# Substitutions in a nanobody against chlamydial HPr

The target was the phosphocarrier protein HPr from Chlamydiia, a member of a family of small bacterial phosphoryl-transfer proteins. The binder was a 124-residue nanobody, numbered sequentially along its chain.

Target sequence: MSIQSPMERCKAKGIFVVRNERGLHTRPSTEIVKCAAAFKSDVRLTYQKTEVNAKSLLGILMLAATRGSRISVTATGDDAQQAVETLLDLARNKFNINY

Starting nanobody: QVKLEESGGGLVQAGGSLRLSCAASERLSSNYYLAWFRQAPGAEREFVAVISWSNGRTYYADSVKGRFTISRDNAKVTVYLQMNNLKREDTAVYFCAVLNDSSTGLGPEEVAYWGQGTQVTVSS

Backbone model:
């Protein structure tokens, strides 16, 4: 049998492009927080050398990401792959915000 | 605790400009942000602008974006709000505020510390 450290088992990565016309304003940023908070993994967003906690609204807003911005997503934890996949799916749907 | 002192309020004609200042009693850690909120007569306090003390990044409410600029002076532990092209709708008491990184919204309930407020009145 194998024993795996919980903190070392899963890392996942992804990239999404911001499709919202007004960028990552308060509404889509709140949806990112809600999505990330549902997972136990540490979820990070990186844009232009700035890495922020995906569970922090102010952190995400401070990315100042506009339409067309490429955002790297990384997650670490047991549910990391699901966290990244879910967040990328949400981004493809413009975080359910059509503006 | 952190003490915040606002200044710079007053009466200004529509289209005019005004600069608010807020001095903090002590240096804030990277976990904190300085913000401006405002309260119009009969309304609840609403978010205006925020700046990260550690790296100077900013965010603005849609209603003021392009007209207001928040900035900081680390040496004086002071944050400013430059308000240009003022409108009657900008009439309010303006409050300096401290938010921390654990905030999940921009509502007044997320504020850790408030200043006393300074009145801004925009006349036609």
């Amino acid at each position: 049998m194998s024993i795996q450290s919980p903190m070392e088992r899963c890392k996942a990565k992804g990239i999404f492009v911001v499709r919202n016309e007004r960028g990552l304003h308060t509404r889509p940023s709140t949806e990112i927080v809600k999505c990330a908070a549902a997972f136990k993994s540490d979820v990070r967003l990186t844009y232009q050398k700035t890495e922020v906690n995906a569970k922090s609204l102010l952190g995400i807003l401070m990315l100042a990401a506009t339409r067309g911005s490429r955002i790297s997503v990384t997650a670490t934890g047991d549910d990391a792959q699901q966290a990244v996949e879910t967040l990328l799916d949400l981004a493809r749907n413009k975080f359910n915000i059509n503006y | 605790q952190v003490k915040l002192e606002e200044s710079g309020g007053g009466l200004v004609q529509a289209g005019g400009s005004l600069r608010l200042s807020c001095a903090a009693s002590e240096r804030l850690s990277s976990n904190y942000y300085l913000a401006w909120f405002r309260q119009a007569p009969g309304a609840e306090r609403e978010f205006v602008a925020v700046i990260s003390w550690s790296n100077g990044r900013t965010y603005y409410a849609d209603s003021v974006k392009g007209r207001f600029t928040i900035s900081r002076d680390n040496a004086k532990v002071t944050v400013y709000l430059q308000m240009n092209n003022l409108k009657r709708e900008d009439t309010a008491v303006y409050f300096c505020a401290v938010l921390n990184d654990s905030s999940t919204g921009l509502g007044p309930e997320e504020v850790a510390y408030w200043g006393q407020g300074t009145q801004v009145t925009v006349s036609s």

The site centered on a hydrophobic helical patch of the target, formed by L58, L61 and M62 and bordered by R22, T26 and S56. All structures and binding effects described here were computed, and none came from laboratory measurement. Each candidate was built on the current lead, initially the starting nanobody, and its substitutions were kept only if it outperformed that lead.

## Candidate 1: D101P

The binder's D101, in CDR3, hydrogen-bonded through its backbone to target S56. Proline there was predicted to impair binding, and no reliable complex emerged. Proline lacks an amide hydrogen and restricts the backbone, and either feature could have disturbed this contact.

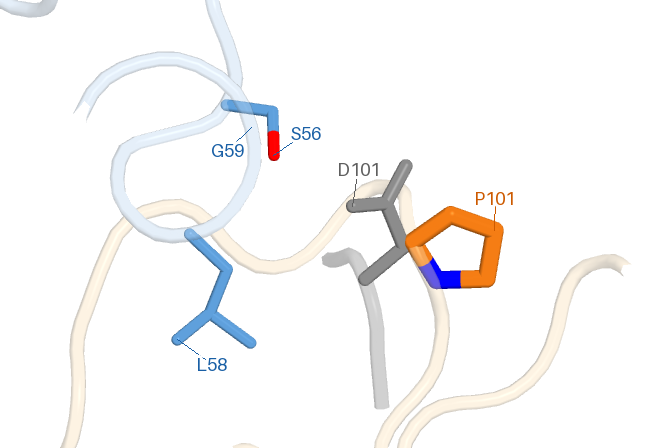
D101P near target S56, L58 and G59, with the old side chain gray, the new one orange and target residues blue. Throughout, dashed lines are the polar contacts of just the one model drawn; the text follows the consensus of the predictions, so the two can differ.

## Candidate 2: G105D+L106I

In CDR3, G105 grazed target L57, while L106 rested against target L58 and L61. The pair underperformed in silico and could not be docked with confidence. A charge beside a hydrophobic patch or the earlier branching of isoleucine might have been responsible.

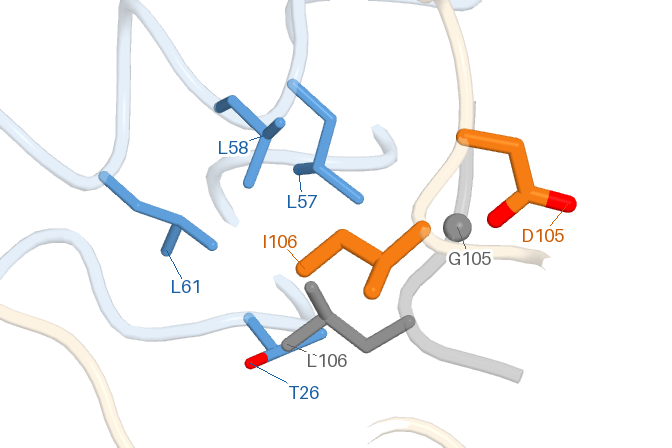
G105D and L106I with target T26, L57, L58 and L61.

## Candidate 3: Y59W+L106F

The binder's Y59, in CDR2, hydrogen-bonded to the side chain and backbone of target T26 and leaned on L61. Its L106 covered target L58 and L61. Enlarging both was predicted to be damaging, and the binding mode became uncertain. Losing the tyrosine hydroxyl may have mattered, though neither substitution was isolated.

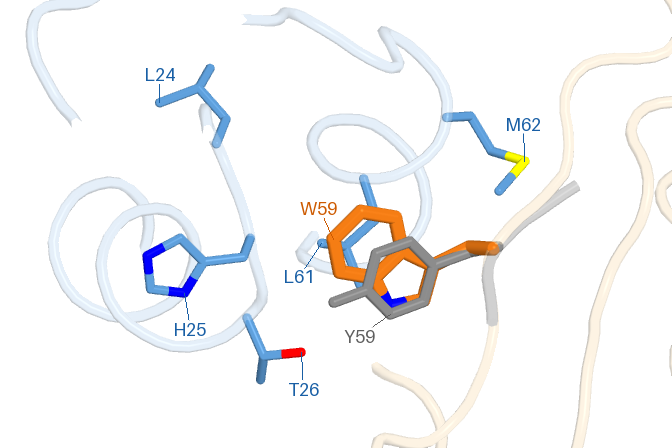
Y59W among target L24, H25, T26, L61 and M62.

## Candidate 4: Y33H

The binder's Y33, in CDR1, lay against target L58 and M62. With histidine, the design underperformed in silico and lacked a dependable pose. The more polar ring probably suited these greasy side chains less well.

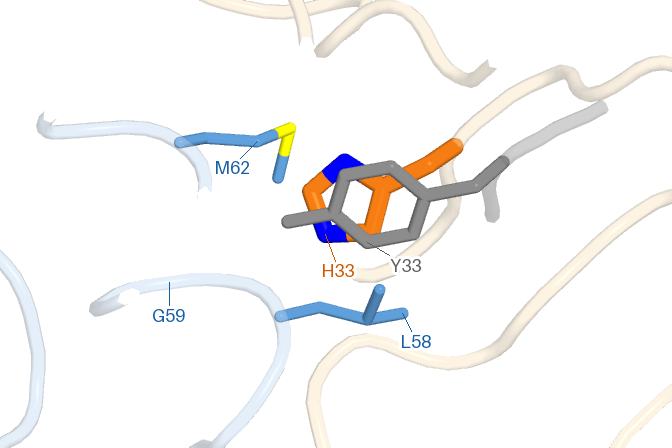
Y33H beside target L58, G59 and M62.

## Candidate 5: R57N

In CDR2, R57 touched target M62 and hydrogen-bonded to the backbone of M62 and L63. Asparagine was predicted to be tolerated, but brought no gain and was not kept. It retained both interactions with M62, suggesting that the positive charge and the L63 bond were dispensable at this stage.

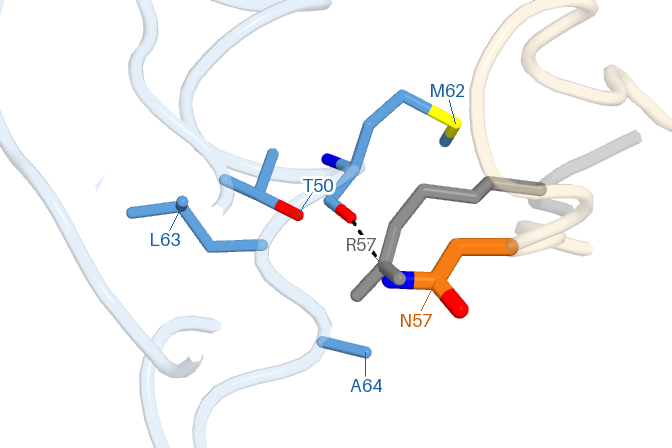
R57N with target T50, M62, L63 and A64.

## Candidate 6: Y33W+G105R

The binder's Y33 contacted target L58 and M62, and its G105 lay at the edge of target L57. This combination was predicted to impair binding severely. No credible pose was found, perhaps because one or both larger side chains crowded the interface.

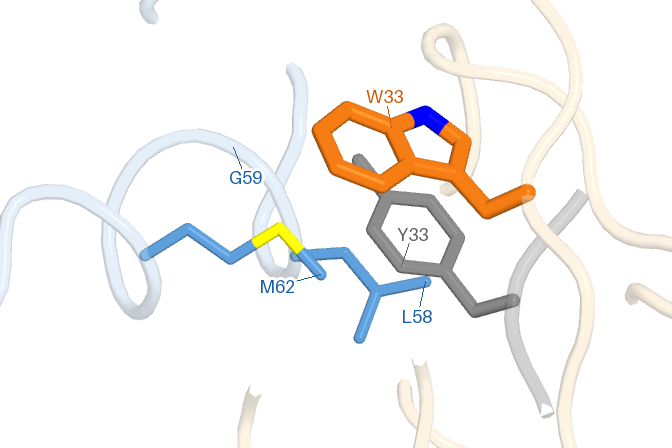
Y33W against target L58, G59 and M62.

## Candidate 7: L106Y

The binder's L106 sat against target L58 and L61. Tyrosine was predicted to improve binding, and this candidate became the current lead.

Y106 kept those neighbors and reached target L57 too. Binder Y33 gained contact with target G59, and framework F47 with target L58, while the salt bridge from binder D62 to target R22 disappeared. Broader coverage of the hydrophobic patch apparently outweighed that loss.

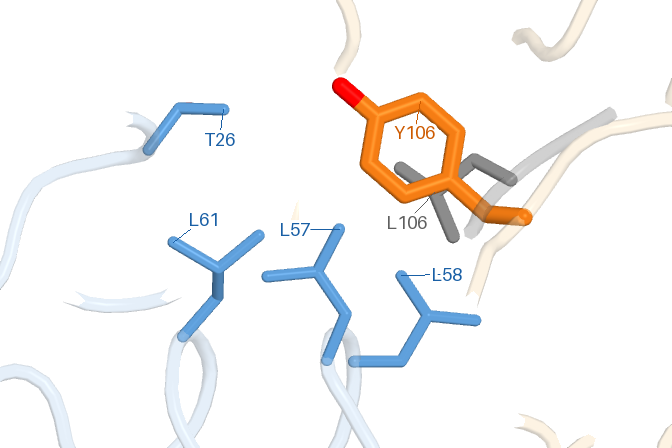
L106Y with target T26, L57, L58 and L61, the old binder laid onto the new pose.

## Candidate 8: S103A+Y106F

In CDR3, S103 skimmed target K55, S56 and L57, and Y106 spanned target L57, L58 and L61. Removing both hydroxyls was predicted to be damaging.

The backbones of binder A103 and T104 gained hydrogen bonds to target S56 and L57, respectively. However, F106 no longer reached L57, and binder Y33, F47 and S52 lost contact with target G59, L58 and M62, respectively. The new bonds seemingly did not repay the lost packing.

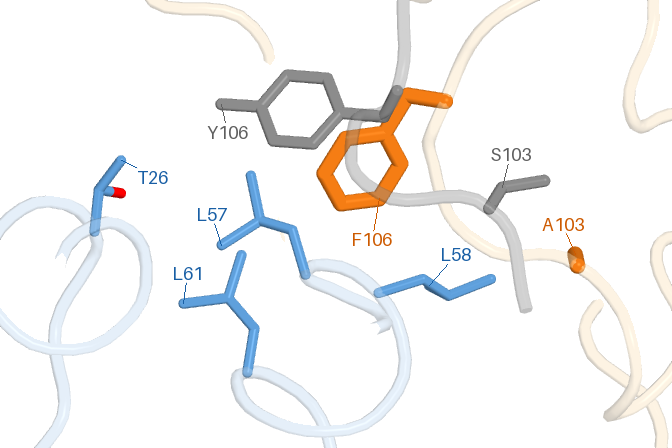
S103A and Y106F with target T26, L57, L58 and L61.

## Candidate 9: D101P+S102T

The binder's D101 made its backbone bond to target S56, and neighboring S102 brushed target N53 and K55. The candidate underperformed badly in silico, with no trustworthy complex. Proline was the likelier cause, given its earlier result alone.

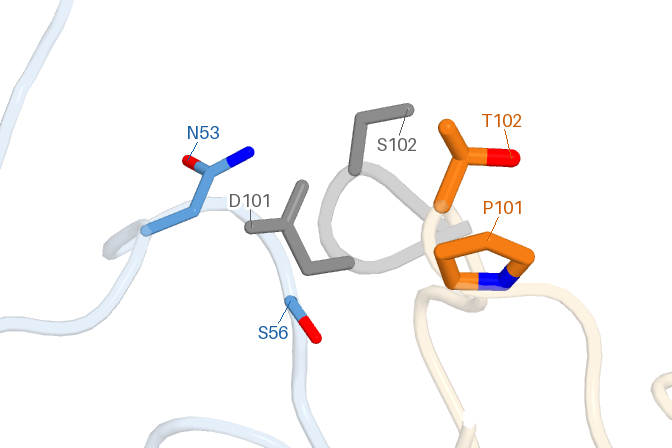
D101P and S102T near target N53 and S56.

## Candidate 10: S52L

In CDR2, S52 abutted target M62. A leucine was predicted to impair binding.

L52 still met M62. Binder N55 gained a hydrogen bond to target T50, and D101 gained a salt bridge to target R44 and a backbone bond to N53. Meanwhile, binder Y33 left target G59 and binder R57 lost hold of T50. This mixed exchange did not clearly explain the outcome.

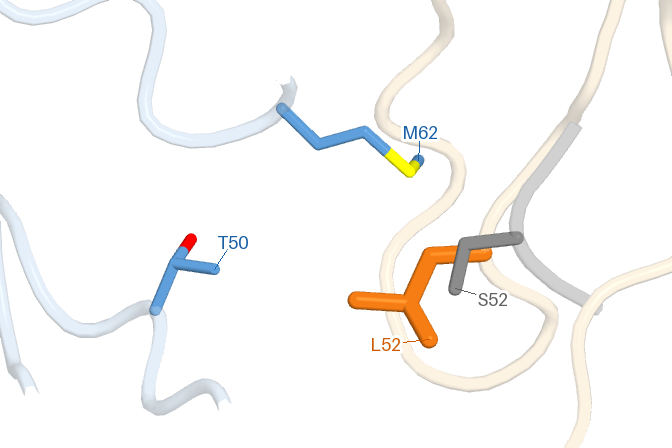
S52L beside target T50 and M62.

## Candidate 11: S103L

The binder's S103 only lightly touched target K55, S56 and L57. Leucine was predicted to be strongly damaging and left the pose unresolved. Such faint contacts offered little explanation, although the larger side chain may have altered the shape of CDR3.

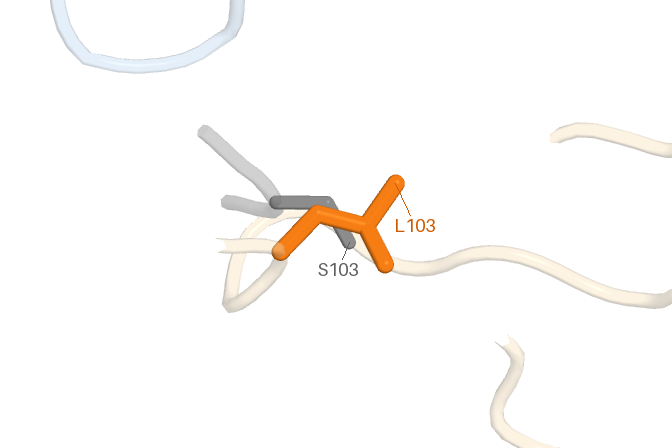
S103L, with the variant laid onto the earlier pose and no target residue close enough to draw.

## Candidate 12: Y59F+D101F

The binder's Y59 hydrogen-bonded to target T26 and touched L61, while its D101 backbone bonded to target S56. With phenylalanine at both positions, the design fell far behind the current lead in silico. It had no reliable pose, and either the missing hydroxyl or the new ring in CDR3 could have been responsible.

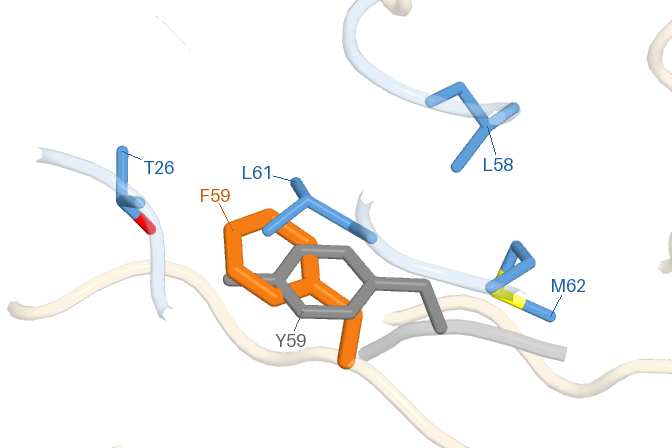
Y59F with target T26, L58, L61 and M62.

## Candidate 13: Y33N+T104V

The binder's Y33 covered target L58, G59 and M62, and T104 in CDR3 touched target V33. Predicted binding was greatly impaired, and the nanobody could not be placed confidently. Small, polar asparagine probably covered the patch poorly, echoing histidine, but valine's contribution remained unknown.

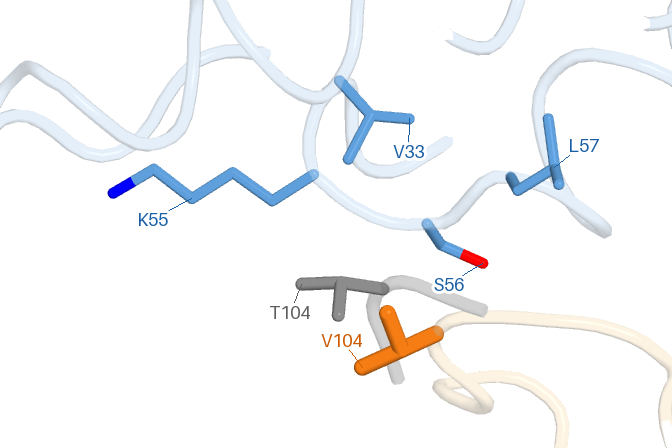
T104V among target V33, K55, S56 and L57.

## Candidate 14: D101P

In the current lead, binder D101 still bonded through its backbone to target S56. Proline alone was predicted to be severely damaging, again without a credible complex. Its cost in both backgrounds suggested that this position needed an ordinary backbone, the aspartate side chain, or both.

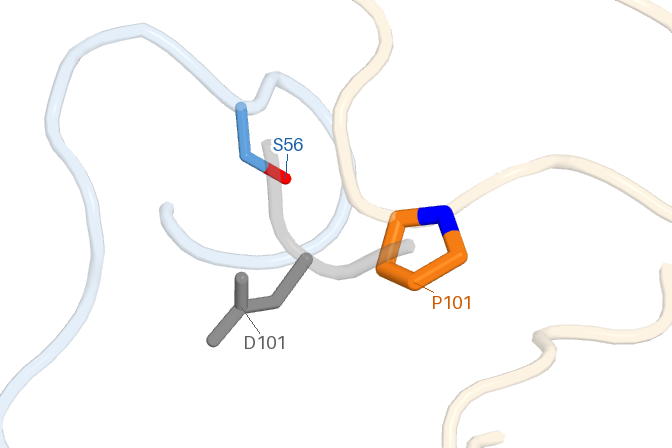
D101P next to target S56.

## Candidate 15: T58H+Y106R

In CDR2, T58 grazed target M62, while Y106 in CDR3 lay across target L57, L58 and L61. The pair outperformed the current lead by a wide margin in silico and replaced it.

The pose shifted. H58 only skimmed target M62 and A64, while R106 lay against target V33, K34 and L57, despite sharing the positive charge of K34. Framework F37 met target L58, the binder's D62 regained its salt bridge to R22, and its S103 backbone bonded to target N53. Binder Y33 and V50 lost contact with L58, and binder R57 lost a hydrogen bond to target T50. The gain plausibly came from this reseating, which could not be credited to either substitution alone.

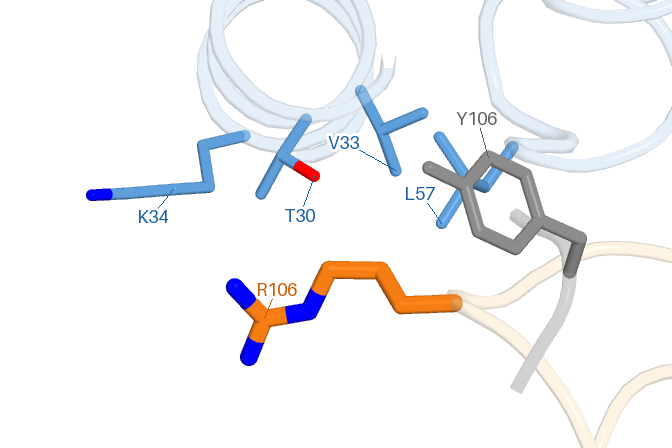
Y106R with target T30, V33, K34 and L57, the old binder laid onto the new pose.

## Candidate 16: Y33M+L99I

The binder's Y33 now touched target G59 and M62, and L99 in CDR3 touched target L58. These substitutions were predicted to be advantageous and were carried into the current lead.

M33 reached L58 as well as G59 and M62, and I99 stayed against L58. Binder V50 gained contact with target M62, binder R57 with target Y47, and the D101 backbone bonded to target R44. Flexible, nonpolar methionine may have fitted the shifted patch better, although isoleucine could have shared the credit.

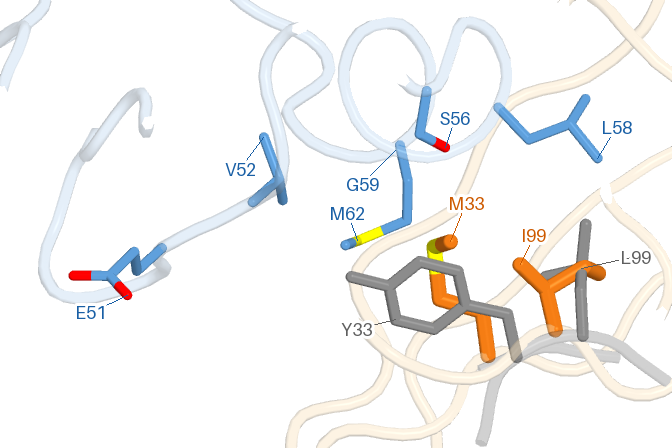
Y33M and L99I with target E51, V52, S56, L58, G59 and M62.

## Candidate 17: S52D

The binder's S52 bordered target M62. Aspartate there underperformed in silico. The contact persisted, so the cost may have come from holding a short, charged side chain against a nonpolar one.

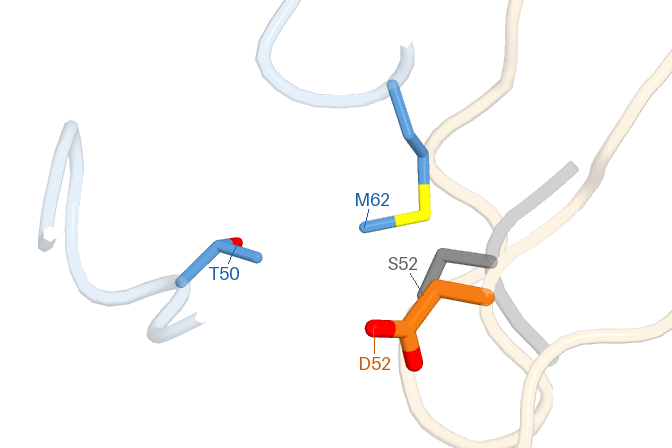
S52D near target T50 and M62.

## Candidate 18: S52R+S102F

The binder's S52 touched target M62, and its S102 brushed target N53. Predicted binding was essentially unchanged, so the current lead stood.

R52 kept the M62 contact and hydrogen-bonded to the backbone of target E51, while F102 remained peripheral. Binder R57 gained contact with target L63, and R106 traded target K34 for T30. Arginine's reach to a polar partner may explain why it was accommodated when leucine and aspartate were not, though F102 could have masked a cost.

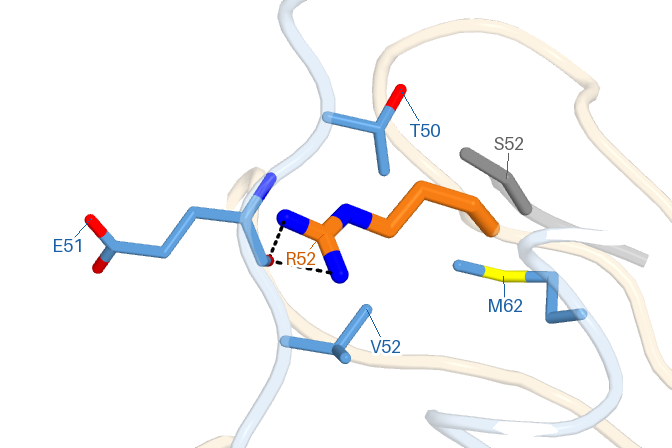
S52R among target T50, E51, V52 and M62.

## Candidate 19: R57P

The binder's R57 lay against target Y47, T50 and M62 and hydrogen-bonded to Q48 and the L63 backbone. Proline was predicted to impair binding. It retained only the T50 and M62 contacts. Since asparagine had been tolerated earlier, the cost probably reflected lost hydrogen bonding or backbone restriction more than lost charge.

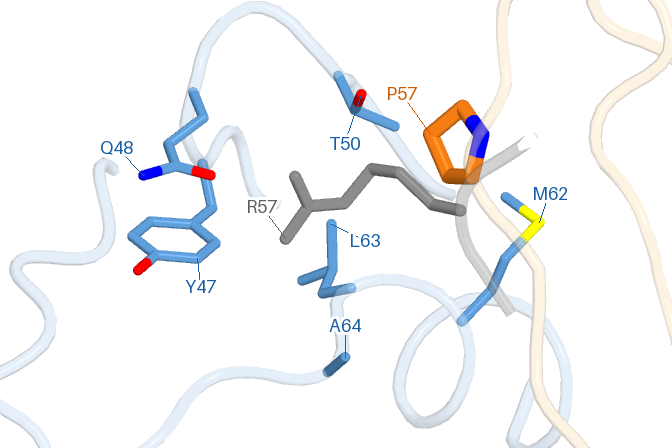
R57P with target Y47, Q48, T50, M62, L63 and A64.

## The resulting design

Candidate 16 was the best overall, carrying Y33M+T58H+L99I+L106R relative to the start. It far outperformed the starting nanobody in silico and had a confidently predicted interface.

Final sequence: QVKLEESGGGLVQAGGSLRLSCAASERLSSNYMLAWFRQAPGAEREFVAVISWSNGRHYYADSVKGRFTISRDNAKVTVYLQMNNLKREDTAVYFCAVINDSSTGRGPEEVAYWGQGTQVTVSS

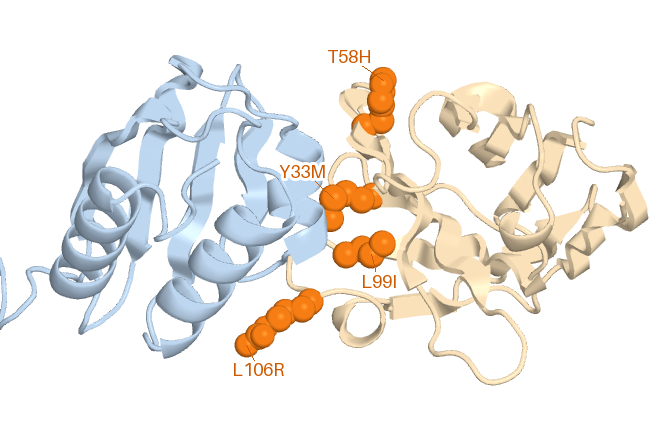
The final complex, with the target pale blue, the binder pale orange and side chains that differ from the start as orange spheres.

## What the predictions favored

The predictions favored nonpolar coverage of target L58 and M62. Binder M33, F37, F47 and I99 surrounded L58, while M33, V50, S52 and R57 met M62, and Y59 covered target L61. Binder position 33 did best with methionine, alongside I99, and designs with histidine, asparagine or tryptophan there lost ground. At binder position 106, the favored side chains were long, polar-tipped ones that reached target L57: tyrosine and, together with H58, arginine.

Polar contacts ringed this core. CDR3 backbone groups at 101, 103 and 105 bonded to target R44, N53, K55 and L57, and binder E110 bonded to target S56 and the backbone of L57 and L58. In CDR2, N55 bonded to target T50, and position 57 suited a side chain able to donate hydrogen bonds. The salt bridge from binder D62 to target R22 was present but appeared expendable.

On the binder, the predictions argued against proline at 57 or 101, leucine or aspartate at 52, and leucine at 103. Replacing Y59 or G105 also fared poorly, though only paired substitutions tested them. Added hydrogen bonds did not rescue candidates that gave up packing on the target's helical patch.